# Fitting a nanobody to an acidic helix and its neighbouring strands

This site on a HicB-like antitoxin domain-containing protein mixes two kinds of chemistry. A helix and its adjoining loop scatter carboxylates among hydrophobic side chains, while nearby strands offer a partly aromatic surface. A binder has to cover the greasy parts without stranding the acids away from water or polar partners. All structures and outcomes described here are model predictions, and none comes from an experiment.

Target sequence: MRTYPVIIEQDDTGYVVSCPSFHGCYSQGDTIDEALKNIKEAIELCLDDEEIPIGSVIVGNVVLER

Starting nanobody: EVQLVESGGGLVQPGRSLTLSCAASGFTFIPDIMGWYRQAPGKQRELVAAIRREKARDADSVKGRFTISRDNAKNSIYLQMNSLRPEDTALYYCAAWDDDDERFYWGQGTQVTVSS

Backbone model:
């Protein structure tokens, strides 16, 4: 079993989802559930091409006091 | 300026076939993944098929009936739609992410109507 990190961004058309483990791995959905379903298809396409994913991706937060 | 232009839609009878085309221009680099989406009246837009290079996948809702293909020399993708059903009636869009603009681009859509 493998997991892949995703980034979800809301825009004026819905939700854009990317998988930073692969170059060019983006999808869109009108709801978060649809966008997540669609990014799975995009990831599968990358794996079908036998792309080697980037290693660990870590997301953190930095606090700015303003 | 990125443009995606769909064509090939129309009115067809159930059980018939139709081929959609999408011509892409204005991308600095050709998108890795391109897809066909559709939106029926009163419904959410759904992914129908997607292609990366020469690898393609179709959505469960059209499984085995629709085939996406790509011609990089013409910067175009196609959707072969077979065994059309009234439920396939929708506005069909092609779409892709543009790295330079950091956004998804969509075509205007081409209408497919399946009716007896």
């Amino acid at each position: 079993m493998r997991t892949y990190p995703v980034i979800i961004e809301q825009d004026d058309t819905g939700y854009v989802v990317s998988c930073p483990s692969f170059h060019g791995c983006y999808s869109q959905g009108d709801t978060i559930d649809e966008a997540l379903k669609n990014i799975k298809e995009a990831i599968e396409l990358c794996l079908d091409d036998e792309e080697i994913p980037i290693g660990s991706v870590i997301v953190g937060n930095v606090v700015l006091e303003r | 300026e990125v443009q995606l232009v769909e064509s090939g839609g129309g009115l067809v009878q159930p059980g018939r076939s139709l081929t959609l085309s999408c011509a892409a221009s204005g991308f600095t680099f050709i998108p890795d993944i391109m897809g066909w989406y559709r939106q029926a009246p009163g419904k959410q837009r759904e992914l129908v098929a997607a292609i990366r290079r020469e690898k393609a996948r179709d959505a469960d809702s059209v499984k085995g009936r629709f085939t996406i293909s790509r011609d990089n020399a013409k910067n175009s993708i196609y959707l072969q739609m077979n065994s059309l059903r009234p439920e396939d009636t929708a506005l069909y869009y092609c779409a892709a992410w543009d790295d330079d603009d950091e956004r998804f681009y969509w075509g205007q859509g081409t209408q497919v109507t399946v009716s007896s």

Residues are numbered sequentially along each chain, without an antibody scheme. The nanobody's CDR2 loop faces the target's acidic stretch from Glu41 to Glu51, while CDR3 covers target Val16 and Tyr26. Each variant is made from, and compared with, the best design so far, called the incumbent.

## CDR2 and the acidic stretch

With asparagine in place of binder Glu54, predicted binding is essentially unchanged. Neither side chain holds a steady contact with the target, which may be why removing the charge matters little. The starting design remains the incumbent.

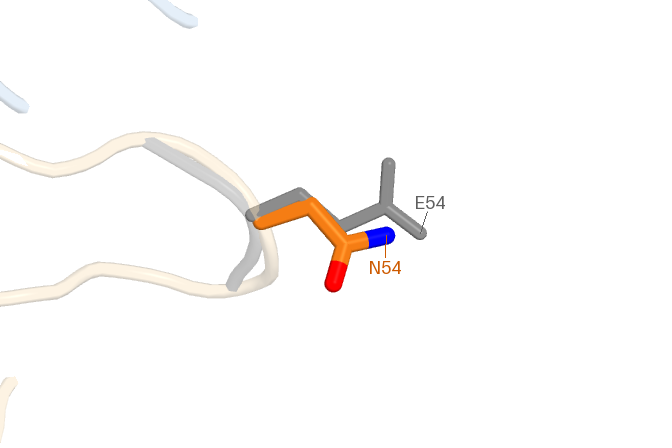
Asparagine (orange) in place of Glu54 (gray), with no target residue, blue in other close-ups, near enough to draw. These views use one predicted model apiece and draw its polar contacts as dashes; the discussion ignores those that don't recur across predictions.

Lysine in place of Arg52, together with asparagine in place of Arg57, is predicted to impair binding. In the incumbent, Arg52 forms salt bridges with target Asp49 and Glu51, and Arg57 with target Glu41. Disturbing these pairs is a plausible cost, but the variant cannot be placed reliably, so its contacts are unknown.

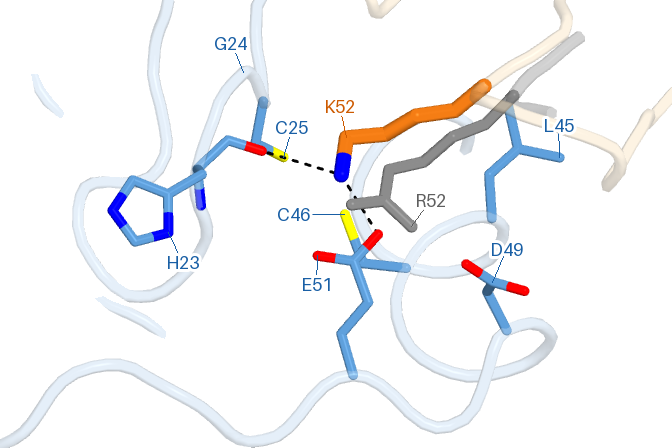
Lysine in place of Arg52, near target Leu45, Cys46, Asp49 and Glu51.

## The strand surface and the helix face

A variant with glutamine in place of Ile33, tryptophan in place of Lys55 and aspartate in place of Phe104 is predicted to bind far worse. Ile33 originally touches target Ala42, and Phe104 lies across target Val16, Tyr26, Ser27 and Gln28. Polar replacements probably suit these surfaces poorly, though no dependable pose emerges and no single substitution can be blamed.

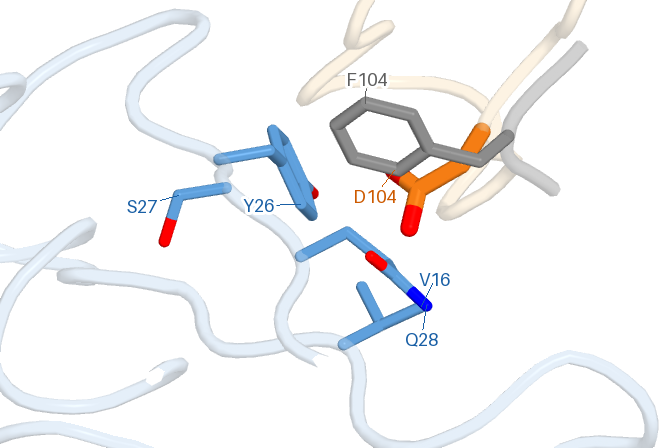
Aspartate in place of Phe104, overlaid on the incumbent's pose beside target Val16 and Tyr26.

Tryptophan in place of Phe104, alone, is predicted to impair binding greatly. The larger ring may not fit the strand surface in this design, but the docking is too uncertain to show why.

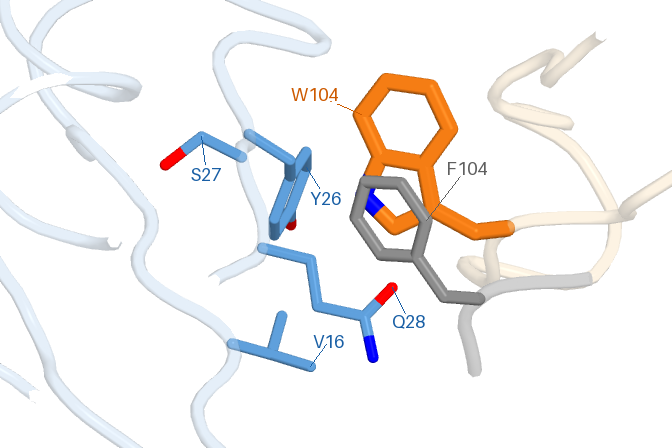
Tryptophan in place of Phe104, with target Val16, Tyr26, Ser27 and Gln28.

Valine in place of Lys55 leaves predicted binding about the same. Both residues rest against target Asp48 and Asp49, and the lysine makes no salt bridge, so its charge appears dispensable. New contacts elsewhere, including binder Ile33 against target Leu45, bring no net gain, and the substitution is not kept.

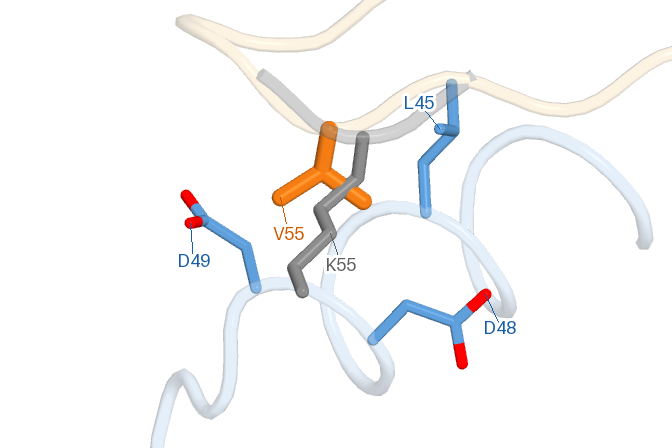
Valine in place of Lys55, beside target Leu45, Asp48 and Asp49.

With leucine in place of Ile33 and proline in place of Arg57, predicted binding is sharply reduced. Proline cannot reproduce the salt bridge to target Glu41 and restricts the backbone, while leucine changes the shape offered to target Ala42. Either could matter, and no trustworthy pose separates them.

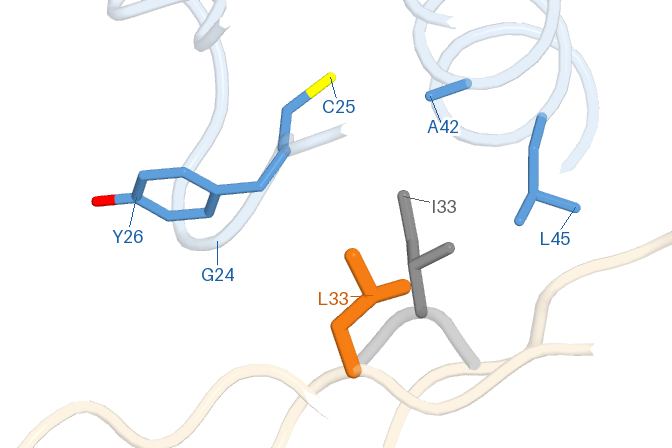
Leucine in place of Ile33, near target Tyr26, Ala42 and Leu45.

## The CDR2 tip and the CDR3 ring

Histidine in place of Arg53, with asparagine in place of Glu54, is predicted to improve binding. Arg53's salt bridge to target Glu51 gives way to His53 lying against target Asp49 and hydrogen bonding to it, while Asn54 only grazes that aspartate. Since the asparagine alone is neutral, histidine appears to make the difference, at least alongside it. Both pass into the new incumbent.

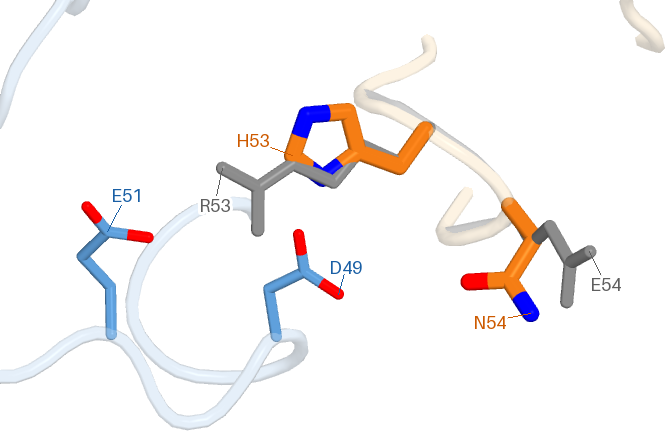
Histidine in place of Arg53 and asparagine in place of Glu54, with target Asp49 and Glu51.

Given threonine in place of Arg52 and tryptophan in place of Phe104, the nanobody is predicted to bind much worse. Threonine cannot keep the salt bridges to target Asp49 and Glu51, and the strands must accommodate a larger ring. The new contacts are unresolved.

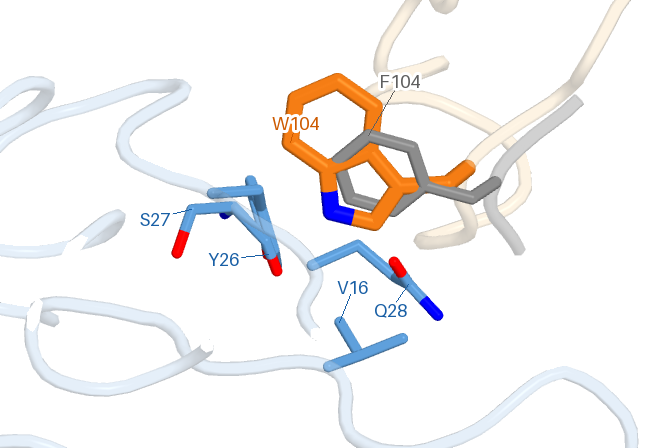
Tryptophan in place of Phe104, overlaid on the incumbent's pose near target Val16, Tyr26 and Gln28.

When tryptophan in place of Phe104 is the only substitution, predicted binding is again greatly reduced, with no reliable placement. His53 and Asn54 are evidently not enough to make this ring acceptable.

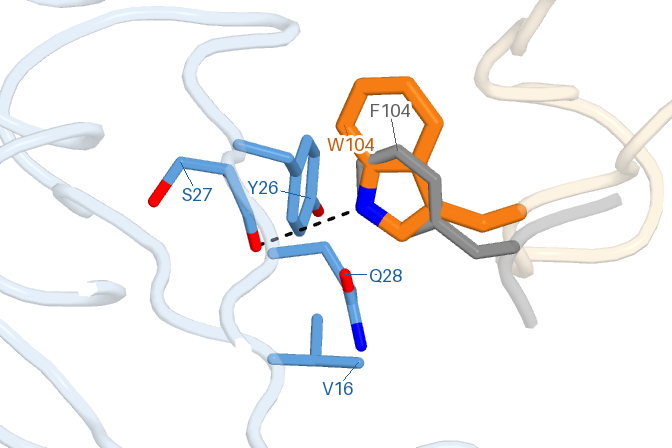
Tryptophan in place of Phe104, facing target Val16, Tyr26, Ser27 and Gln28.

A variant combining threonine in place of Arg52, valine in place of Lys55 and tryptophan in place of Phe104 is predicted to bind better. Thr52 touches target Leu45 and Ile52 and hydrogen bonds to Asp49, and Val55 also reaches Leu45. Binder Asn54 now hydrogen bonds to target Asp49 and Glu51, while His53 loses its hold on Asp49. Trp104 covers the same residues as the phenylalanine.

Only Val55 separates this variant from the unfavorable threonine and tryptophan pair, yet valine is neutral in the starting design. Its value therefore depends on context. Perhaps compact side chains at both 52 and 55 let CDR2 settle around target Leu45 in a way that also suits Trp104. All three substitutions are carried forward.

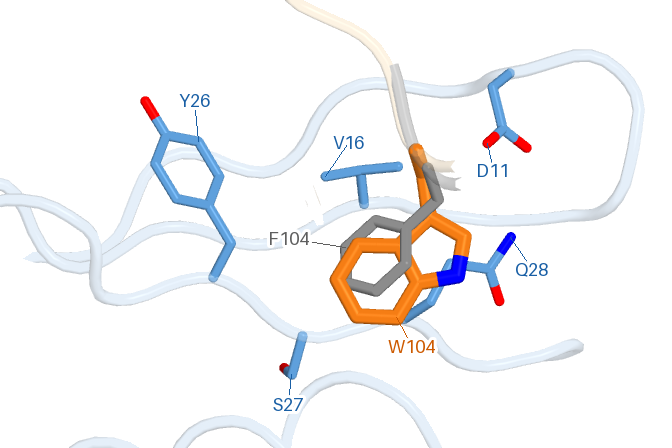
Tryptophan in place of Phe104, among target Asp11, Val16, Tyr26 and Gln28.

## CDR1, CDR2 and CDR3 around the site

Glutamate in place of binder Asp32 is predicted to improve binding. The longer side chain keeps the contact with target Gly24 and reaches target Ile52. That added packing may outweigh both its closeness to the like-charged target Asp49 and a lost hydrogen bond between binder Asp99 and target His23. This variant becomes the incumbent.

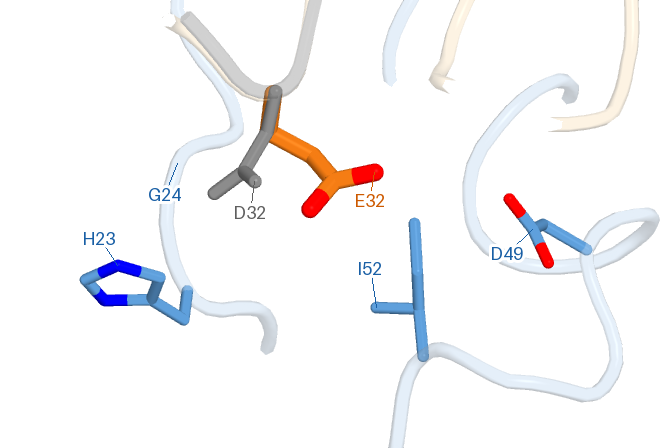
Glutamate in place of Asp32, with target His23, Gly24, Asp49 and Ile52.

With arginine in place of Thr52, glutamate in place of Asn54 and phenylalanine in place of Trp104, predicted binding is greatly reduced. Arg52 regains its salt bridges, but position 54 loses its hydrogen bonds, binder Glu32 leaves target Ile52, and binder Tyr37 loses its bond to the backbone of target Gln28. Restored charge pairing apparently does not compensate.

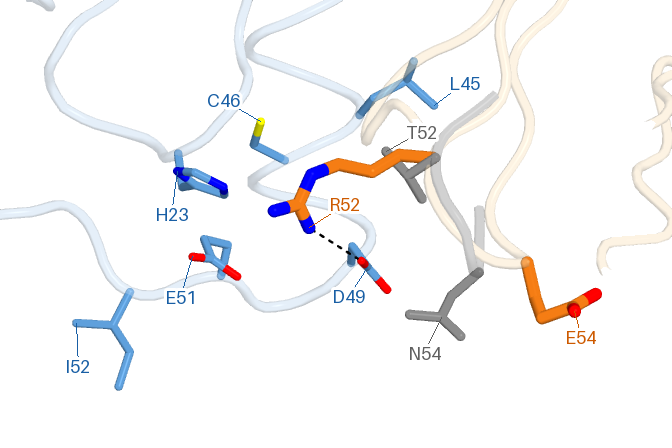
Arginine in place of Thr52 and glutamate in place of Asn54, near target Leu45, Asp49, Glu51 and Ile52.

Aspartate in place of Glu32, plus tyrosine in place of Arg57, is predicted to impair binding severely. The first shortens the side chain that reaches target Ile52, and the second removes the charge paired with target Glu41. Both may contribute, although the variant has no credible pose to inspect.

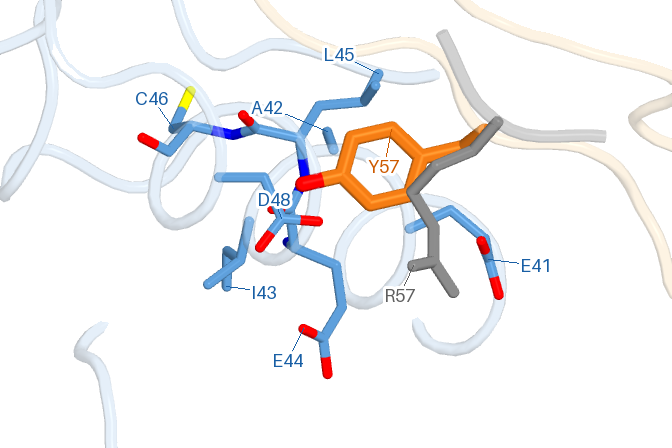
Tyrosine in place of Arg57, overlaid on the incumbent's pose beside target Glu41, Glu44 and Leu45.

The variant with glutamate in place of Asn54 and phenylalanine in place of Trp104 is predicted to bind far worse. Glu54 sits against target Asp49, an acid where an amide had donated hydrogen bonds. Phe104 keeps the same strand partners, but binder Trp106 loses a hydrogen bond to target Thr13. The cost cannot be divided between the substitutions.

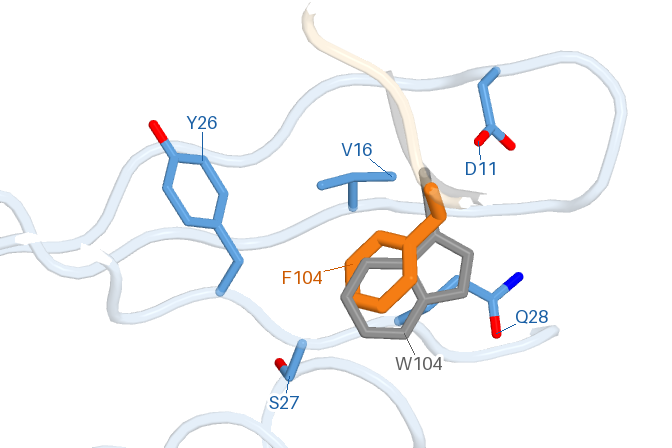
Phenylalanine in place of Trp104, with target Asp11, Val16, Tyr26 and Gln28.

With serine in place of Asn54 and lysine in place of Asp99, predicted binding is strongly reduced. Serine may be too short to bridge target Asp49 and Glu51. Asp99 only brushes target His23 and Tyr26, but a charge reversal could disturb CDR3 itself. The pose is too uncertain to confirm either idea.

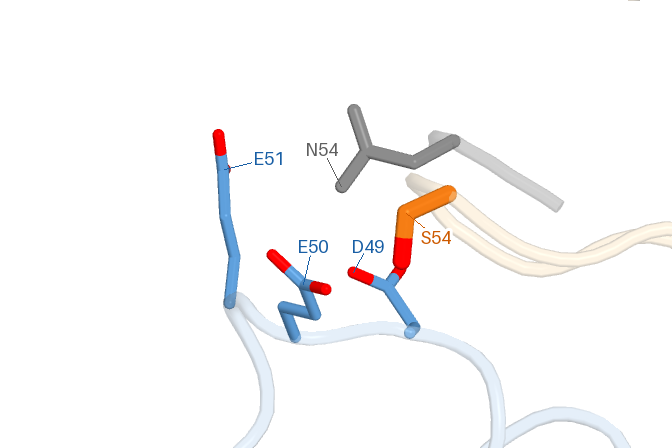
Serine in place of Asn54, overlaid on the incumbent's pose near target Asp49, Glu50 and Glu51.

Leucine in place of Glu32, asparagine in place of Thr52 and glutamate in place of Asp99 are together predicted to impair binding greatly. Binder Glu32 and Thr52 both touch target Ile52, so their replacements may spoil a shared fit, though no reliable structure shows it. The incumbent stays.

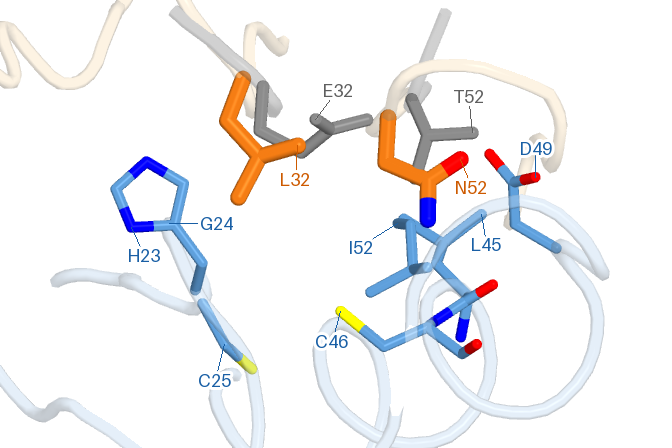
Leucine in place of Glu32 and asparagine in place of Thr52, overlaid on the incumbent's pose near target Gly24, Leu45, Asp49 and Ile52.

## The whole interface

The best design differs from the start by carrying Glu32, Thr52, His53, Asn54, Val55 and Trp104. It is predicted to bind far better than the starting nanobody, with moderate confidence in the modelled interface.

Final sequence: EVQLVESGGGLVQPGRSLTLSCAASGFTFIPEIMGWYRQAPGKQRELVAAITHNVARDADSVKGRFTISRDNAKNSIYLQMNSLRPEDTALYYCAAWDDDDERWYWGQGTQVTVSS

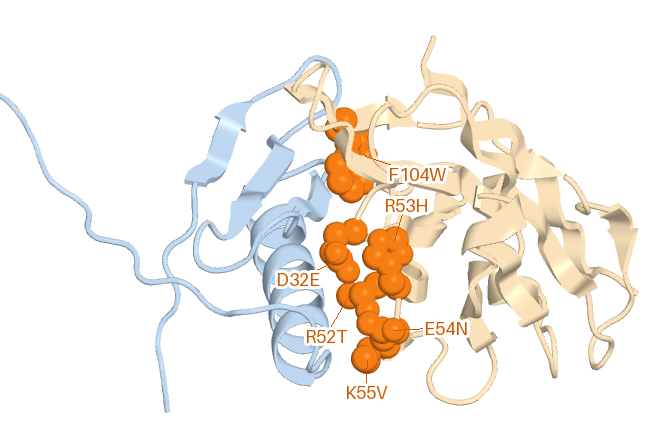
The final complex, with the target pale blue, the binder pale orange and the side chains that differ from the start as orange spheres.

Around target Leu45, the predictions favor compact binder side chains: Ile33, and Thr52 together with Val55. At target Asp49 and Glu51 they favor neutral hydrogen-bond donors, chiefly Asn54, while Glu32 supplies the length to reach target Ile52. Binder Arg57 provides a positive partner for target Glu41. Every variant replacing it is predicted to bind worse, although none changes it alone.

On the strands, the favored design uses aromatic rings, Trp97 and Trp104, over target Val16 and Tyr26. Framework residues, including Tyr37, Leu47 and Trp106, add contacts whose importance is untested. The predictions argue against tryptophan at 104 without the compact CDR2 and, less directly, against an acid at 54 once it meets target Asp49. They also discourage assuming that an acidic target always prefers more positive charge.